An arginine on a strand of the Rho-binding antiterminator from Cyanophyceae meets the starting antibody Fv through a salt bridge, a hydrogen bond and an aromatic ring, all at once. All structures and binding outcomes here are computed predictions, with no experimental measurements behind them.

The target: MDDYRLVDCGFHDQLEALSTLRQTCQITYRNVVKESVAEELVEVRTQIIDVYAANKADFLKLSDGTEIRLDRLLSVDGKPICFTQA

The starting Fv: VH: QVQLVQSGAEVKKPGASVKLSCKASGYSFTNSLFNWVRQAPGQGLEWIGRIDAFDGKTSYAQKFQGRATLTADESTSTAYMELSSLRSEDTAVYFCARRPLSKEPGIREYWGQGTLVTVSS VL: DIQMTQSPSSLSASVGDRVTITCRASQSIEIFLNWYQQKPGKAPKLLIYAASFLGSGVPSRFSGSGSGTDFTLTISSLQPEDFATYYCQQFLEFPWTFGQGTKVEIK

In silico complex, binder last:
Amino acid sequence: MDDYRLVDCGFHDQLEALSTLRQTCQITYRNVVKESVAEELVEVRTQIIDVYAANKADFLKLSDGTEIRLDRLLSVDGKPICFTQA
Amino acid sequence: QVQLVQSGAEVKKPGASVKLSCKASGYSFTNSLFNWVRQAPGQGLEWIGRIDAFDGKTSYAQKFQGRATLTADESTSTAYMELSSLRSEDTAVYFCARRPLSKEPGIREYWGQGTLVTVSS
Amino acid sequence: DIQMTQSPSSLSASVGDRVTITCRASQSIEIFLNWYQQKPGKAPKLLIYAASFLGSGVPSRFSGSGSGTDFTLTISSLQPEDFATYYCQQFLEFPWTFGQGTKVEIK
Repeated sequence: MDDYRLVDCGFHDQLEALSTLRQTCQITYRNVVKESVAEELVEVRTQIIDVYAANKADFLKLSDGTEIRLDRLLSVDGKPICFTQA
Repeated sequence: QVQLVQSGAEVKKPGASVKLSCKASGYSFTNSLFNWVRQAPGQGLEWIGRIDAFDGKTSYAQKFQGRATLTADESTSTAYMELSSLRSEDTAVYFCARRPLSKEPGIREYWGQGTLVTVSS
Repeated sequence: DIQMTQSPSSLSASVGDRVTITCRASQSIEIFLNWYQQKPGKAPKLLIYAASFLGSGVPSRFSGSGSGTDFTLTISSLQPEDFATYYCQQFLEFPWTFGQGTKVEIK
């Protein structure tokens, strides 16, 4: 939860739209496993079923139950994640 | 085994069209992204476009917009690239590259062997 | 279009040497840069994804670093199979563009 970086509002709105439409999409993200020393990238075709805020961060939930903090995304449908400027 | 097998070399005259194929095996065909990249003799790499085999959605470099057409055929597990209005500067090796969208950790990208297209009068 | 400029264009090195190749983008691409290896007559092979993540099956002697406009590929101890041409490629925005390549040759 520490060091969360805010995702651009336009990118966030795109995630909300994909979730609302239950649109199948491609997601590349950093996989953080319990007790993991190193992050690994995962690239999947899936559906976003929720986009929500918790603990001062934003998350998405995938149809398989996976939950991802938005700043761990690398790309959605080939579009790189975009952050707000600090 | 994951393989991408591309169609054989082509010799074309200026103004003609060519349609190249890239047959994939190993992963679910529709669960992949396919990129097309070319390399002129002695030169670097140039991205042409990408197709999502799931829904056929494409993106093209502006330079190729209107001349290149990417398609994917699930029934034959084959991605295609057609390039029209050929010119001598289109002489290059054309590669297809496949990005499977699997759950497994790690980024995997597989490339075909390349197809030489020679455009000369 | 985002232009990618590699340095050097070529270099000669011996097995066991530490090799460093740089890539500069014409505008910030954050971390959205890949590195590829290509041997003569062969297709490119993905080495590094998103500046620093090793591709599947890539040896740990390869590493990538950088963000923004300046990026580095490092081979910590050059092996005989590493003599090849290396390309950087940005994927922040279309069209995706490659650097001109860096040829690593036997000294």

Numbering is sequential along each chain. Antibody residues are marked heavy-chain or light-chain, and all others are the target's. Each design modifies the best so far, called the incumbent.

Is a design predicted to bind better or worse with leucine in place of heavy-chain Phe54, valine in place of heavy-chain Ile107 and glutamine in place of light-chain Phe32? The original residues touch, respectively, Thr24 and Arg45; Leu41; and Leu74 and Pro80.

Worse, by prediction, so the starting design stays. No reliable binding arrangement emerges. Lost hydrophobic surface may be responsible, but no single mutation can be blamed.

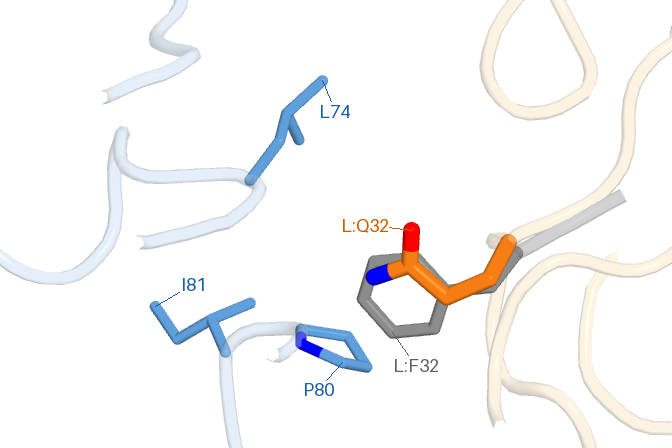
Glutamine (orange) in place of light-chain Phe32 (gray), with the target's Leu74, Pro80 and Ile81 in blue. Here and below, any dashes link polar atoms that lie close in one sampled model; the text goes by what most predictions agree on, which may be fewer bonds.

Is tryptophan in place of light-chain Phe91, which grazes Pro80 from CDR-L3, enhancing, neutral or detrimental?

Enhancing, as modelled, and this becomes the incumbent. The larger ring rests against Pro80, probably filling space that phenylalanine leaves open. Heavy-chain Thr30 gains a backbone hydrogen bond to Arg45, while heavy-chain Ser102 loses its backbone bond with Glu43.

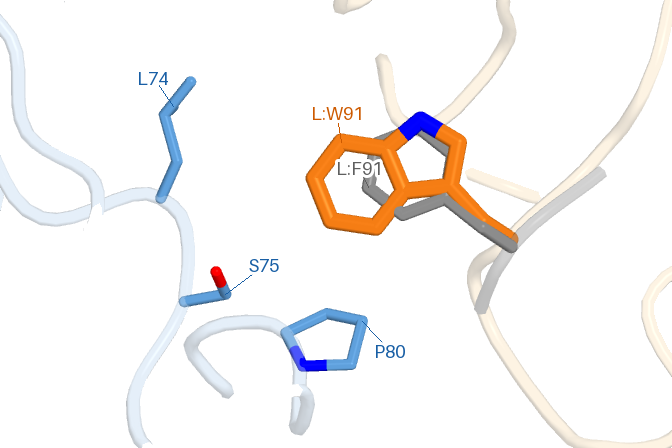
Tryptophan in place of light-chain Phe91, with Leu74, Ser75 and Pro80.

Does tryptophan in place of heavy-chain Ser32, a CDR-H1 residue just brushing Arg45, improve predicted binding, or is it a liability?

It is a severe predicted liability. No dependable complex is available to show why, though the bulky ring may not fit.

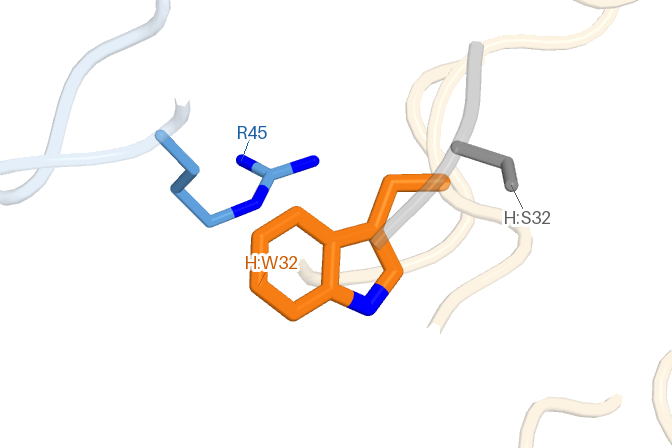
Tryptophan in place of heavy-chain Ser32, laid onto the earlier design's pose, with Arg45.

Heavy-chain Leu101, in CDR-H3, lies against Gln26, Glu43, Val44 and Arg45. Is a design with asparagine in its place expected to bind more tightly than the incumbent?

No, predicted binding is weaker. Asparagine keeps only Val44 and Arg45, suggesting that a polar amide covers this patch poorly. Heavy-chain Arg50 gains a hydrogen bond to the Gly78 backbone, but several other polar links disappear, and heavy-chain Asp52 approaches the like-charged Asp77.

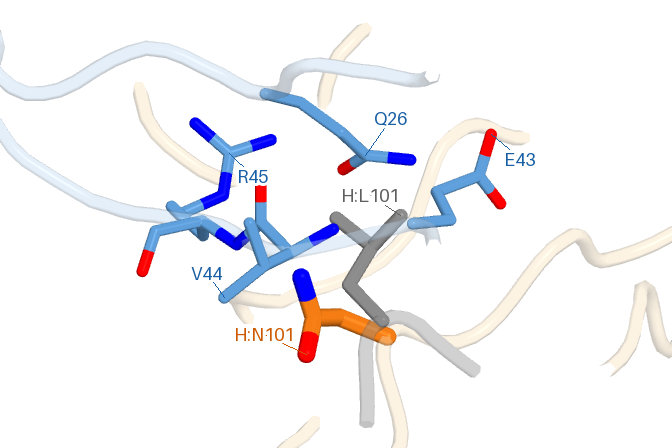
Asparagine in place of heavy-chain Leu101, with Gln26, Glu43, Val44 and Arg45.

Which way does computed affinity move with leucine in place of heavy-chain Gly106, whose backbone in CDR-H3 pairs with that of Leu41?

Downward, in the model. That pairing survives and light-chain Phe53 reaches Glu39, but heavy-chain Asp52 loses its hydrogen bond to Gln26. Glycine may permit a loop shape that leucine strains.

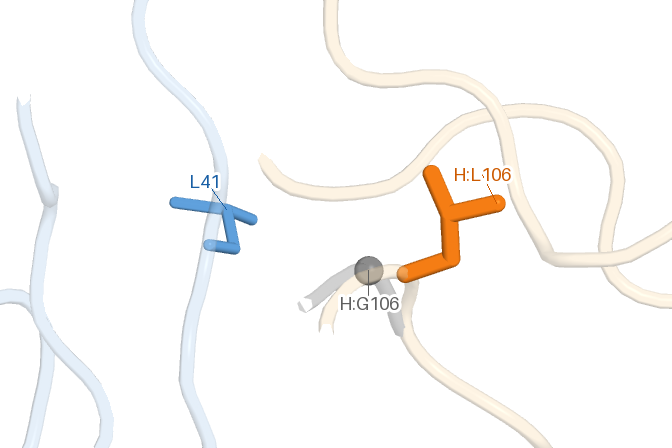
Leucine in place of heavy-chain Gly106, with Leu41.

Is the antibody expected to bind less or more avidly with phenylalanine in place of heavy-chain Leu101, the residue covering Gln26, Glu43, Val44 and Arg45?

Less avidly, the prediction says. The ring touches the same residues, but the bond from heavy-chain Thr30 to Arg45 goes. Since asparagine also falls short, this spot seems to favor leucine's shape as well as its hydrophobicity.

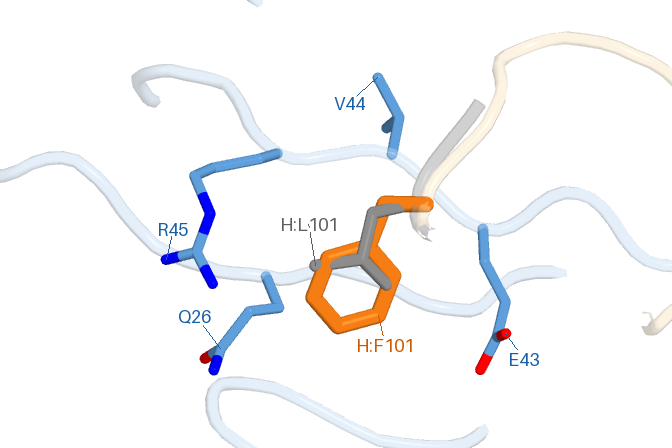
Phenylalanine in place of heavy-chain Leu101, with Gln26, Glu43, Val44 and Arg45.

With leucine in place of heavy-chain Pro105, which leans on Glu40 from CDR-H3, is the design predicted to bind better or worse than the incumbent?

Worse, as computed. Leucine finds no lasting contact. Heavy-chain Ser102 regains its backbone bond with Glu43, but heavy-chain Gly106 loses its own with Leu41, and hydrogen bonds to Gln26 and Arg45 also go. Proline's rigidity probably helps position the loop.

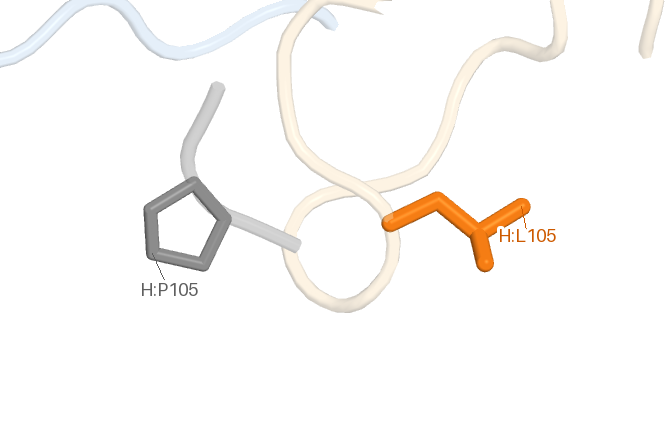
Leucine in place of heavy-chain Pro105, with the old binder laid onto the new pose and no target residue near enough to draw.

How should arginine in place of light-chain Phe32, the CDR-L1 ring against Leu74 and Pro80, be classed: enhancing, neutral or detrimental?

Detrimental to predicted affinity. Arginine keeps Pro80 but gives up Leu74, and new heavy-chain contacts with Glu43 and Asp64 do not compensate. This nonpolar patch likely prefers a ring to a charge.

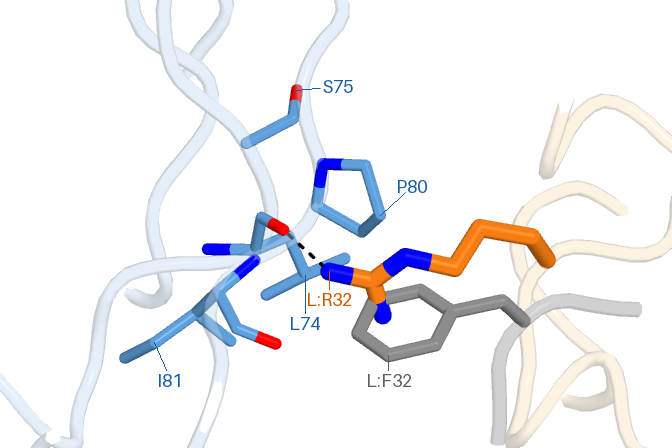
Arginine in place of light-chain Phe32, with Leu74, Ser75, Pro80 and Ile81.

Heavy-chain Ala53, in CDR-H2, has no consistent contact with the target. Is proline in its place an improvement or a liability?

It improves predicted binding and joins the incumbent. Proline makes no steady contact either, yet heavy-chain Ser102 recovers its backbone bond with Glu43, and heavy-chain Lys103 settles against Asp64. A stiffer CDR-H2 may help indirectly.

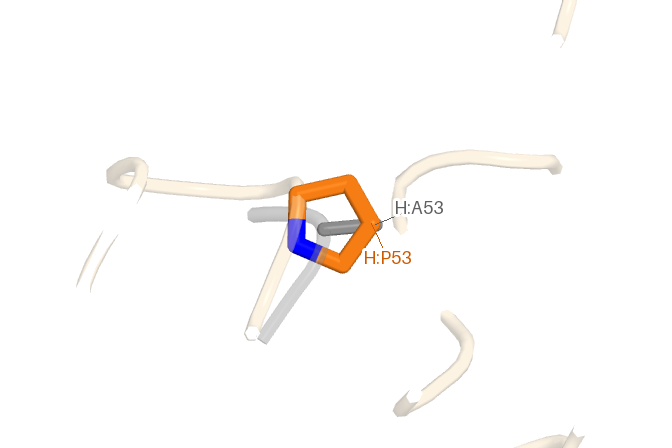
Proline in place of heavy-chain Ala53, with no target residue near enough to draw.

Is modelled binding tighter with threonine in place of heavy-chain Asp55, leucine in place of heavy-chain Pro100 and threonine in place of heavy-chain Lys103? The CDR-H2 aspartate has no regular target partner. In CDR-H3, the proline skims Glu43, while the lysine touches Val44 and forms a salt bridge with Asp64.

Yes, it is predicted to be tighter, and all three mutations carry forward. Heavy-chain Thr55 remains unengaged, heavy-chain Leu100 skims Glu43, and heavy-chain Thr103 only brushes Val42 and Val44. The salt bridge is gone, as is the hydrogen bond from heavy-chain Asn31 to Arg45. The contacts do not explain the gain, and credit belongs to the group.

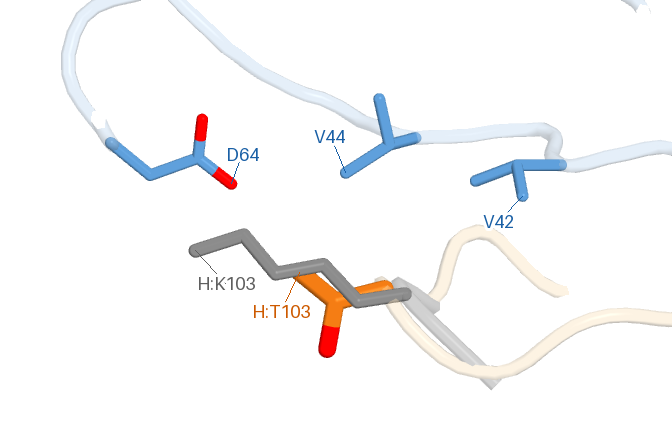
Threonine in place of heavy-chain Lys103, with Val42, Val44 and Asp64.

Where does computed affinity go with threonine in place of heavy-chain Leu33, leucine in place of heavy-chain Pro105 and isoleucine in place of light-chain Tyr49? The CDR-H1 leucine meets Gln26, the proline meets Glu40, and the framework tyrosine spans Thr28, Leu41 and Leu74.

Sharply downward, by prediction, with no trustworthy placement on the target. The proline mutation is unfavorable alone in an earlier design, but each mutation's share here is unknown.

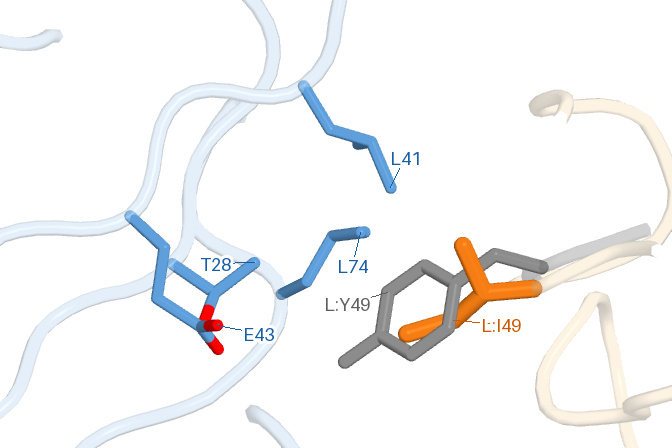
Isoleucine in place of light-chain Tyr49, with Thr28, Leu41, Glu43 and Leu74.

With valine in place of heavy-chain Ser102, the CDR-H3 backbone partner of Glu43, is the antibody expected to bind less or more avidly?

Far less avidly, as modelled, and the bound arrangement is uncertain. Valine's branched side chain might crowd the loop, or serine's hydroxyl might be needed to support it.

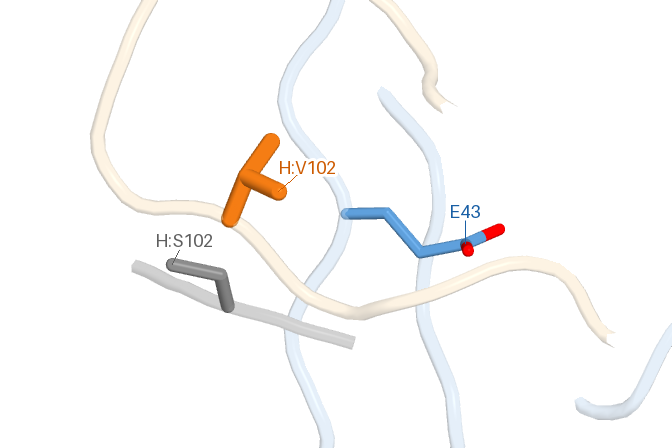
Valine in place of heavy-chain Ser102, with Glu43.

With proline in place of light-chain Phe94, a CDR-L3 residue without sustained target contact, how does predicted binding compare with the incumbent's?

It is predicted to be about the same, and the incumbent stays. Proline also lacks a steady partner, which plausibly explains the tolerance.

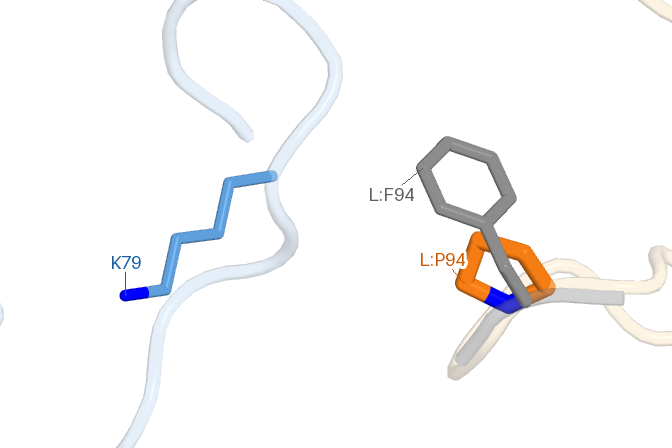
Proline in place of light-chain Phe94, with Lys79.

Is arginine in place of light-chain Tyr49, which lies across Thr28, Leu41 and Leu74, enhancing, neutral or detrimental?

Strongly detrimental, by computation. Arginine retains Leu41 and forms a salt bridge with Glu43, but abandons Thr28 and Leu74, while heavy-chain Ile107 loses touch with Glu43. The new charge pair apparently cannot replace tyrosine's broad packing.

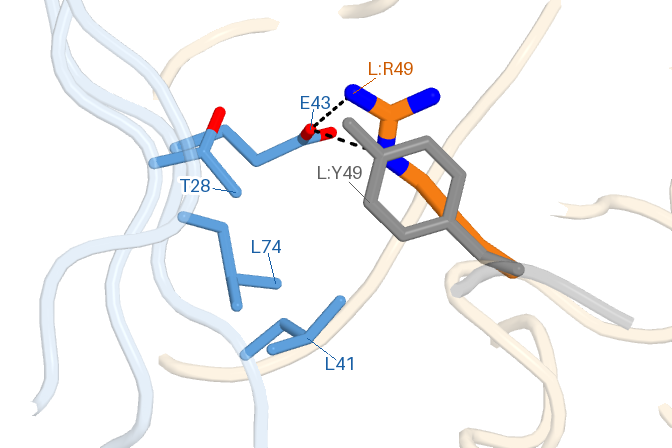
Arginine in place of light-chain Tyr49, with Thr28, Leu41, Glu43 and Leu74.

Does it help or hurt to combine proline in place of heavy-chain Leu100, serine in place of light-chain Phe53 and leucine in place of light-chain Phe94? The first of the old residues grazes Glu43, the second covers Arg30, Glu39 and Leu41 from CDR-L2, and the third has no stable contact.

It is predicted to hurt badly, and no convincing complex forms. Losing the CDR-L2 ring is a plausible cause, though that mutation is never tested alone.

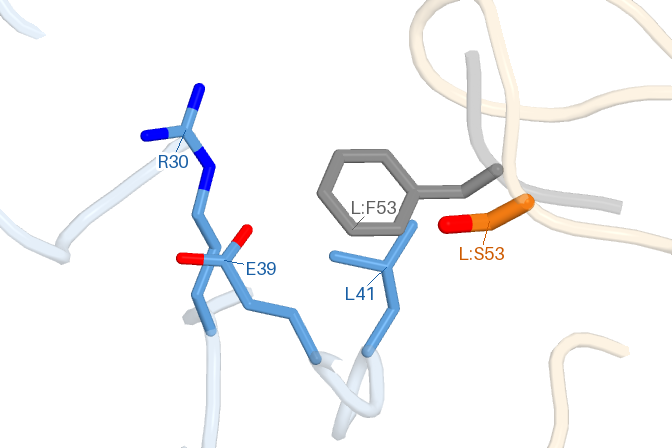
Serine in place of light-chain Phe53, with Arg30, Glu39 and Leu41.

Which design comes out best overall?

It carries light-chain Trp91 together with heavy-chain Pro53, Thr55, Leu100 and Thr103. Its predicted binding is far better than the starting design's, with moderate confidence in the modelled interface.

Its sequence: VH: QVQLVQSGAEVKKPGASVKLSCKASGYSFTNSLFNWVRQAPGQGLEWIGRIDPFTGKTSYAQKFQGRATLTADESTSTAYMELSSLRSEDTAVYFCARRLLSTEPGIREYWGQGTLVTVSS VL: DIQMTQSPSSLSASVGDRVTITCRASQSIEIFLNWYQQKPGKAPKLLIYAASFLGSGVPSRFSGSGSGTDFTLTISSLQPEDFATYYCQQWLEFPWTFGQGTKVEIK

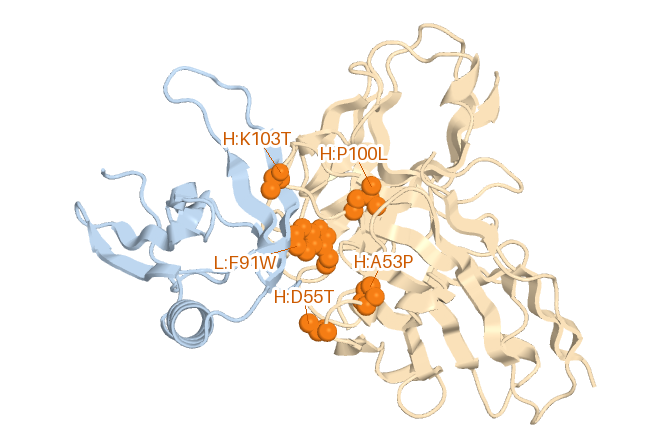
The final complex, with the target pale blue, the antibody pale orange and side chains that differ from the start as orange spheres.

What does this target want from a binder?

The predictions favor aromatic cover over Leu41, Leu74 and Pro80. Single mutations support light-chain Phe32, Tyr49 and Trp91, while the case for light-chain Phe53 is less direct.

They also favor a CDR-H3 whose backbone pairs with Leu41 and Glu43, using a medium-sized hydrophobe at heavy-chain Leu101, small residues at heavy-chain Ser102 and Gly106, and the rigid heavy-chain Pro105. Heavy-chain Pro53 appears to help without steady contact. Salt bridges from heavy-chain Asp52 to Arg45 and from heavy-chain Arg99 to Glu43 appear in both starting and final models, though neither is tested directly.

The predictions discourage trading contact rings for arginine, adding bulk at heavy-chain Ser32, Ser102 or Gly106, and assuming that a residue is free to change because it binds through its backbone.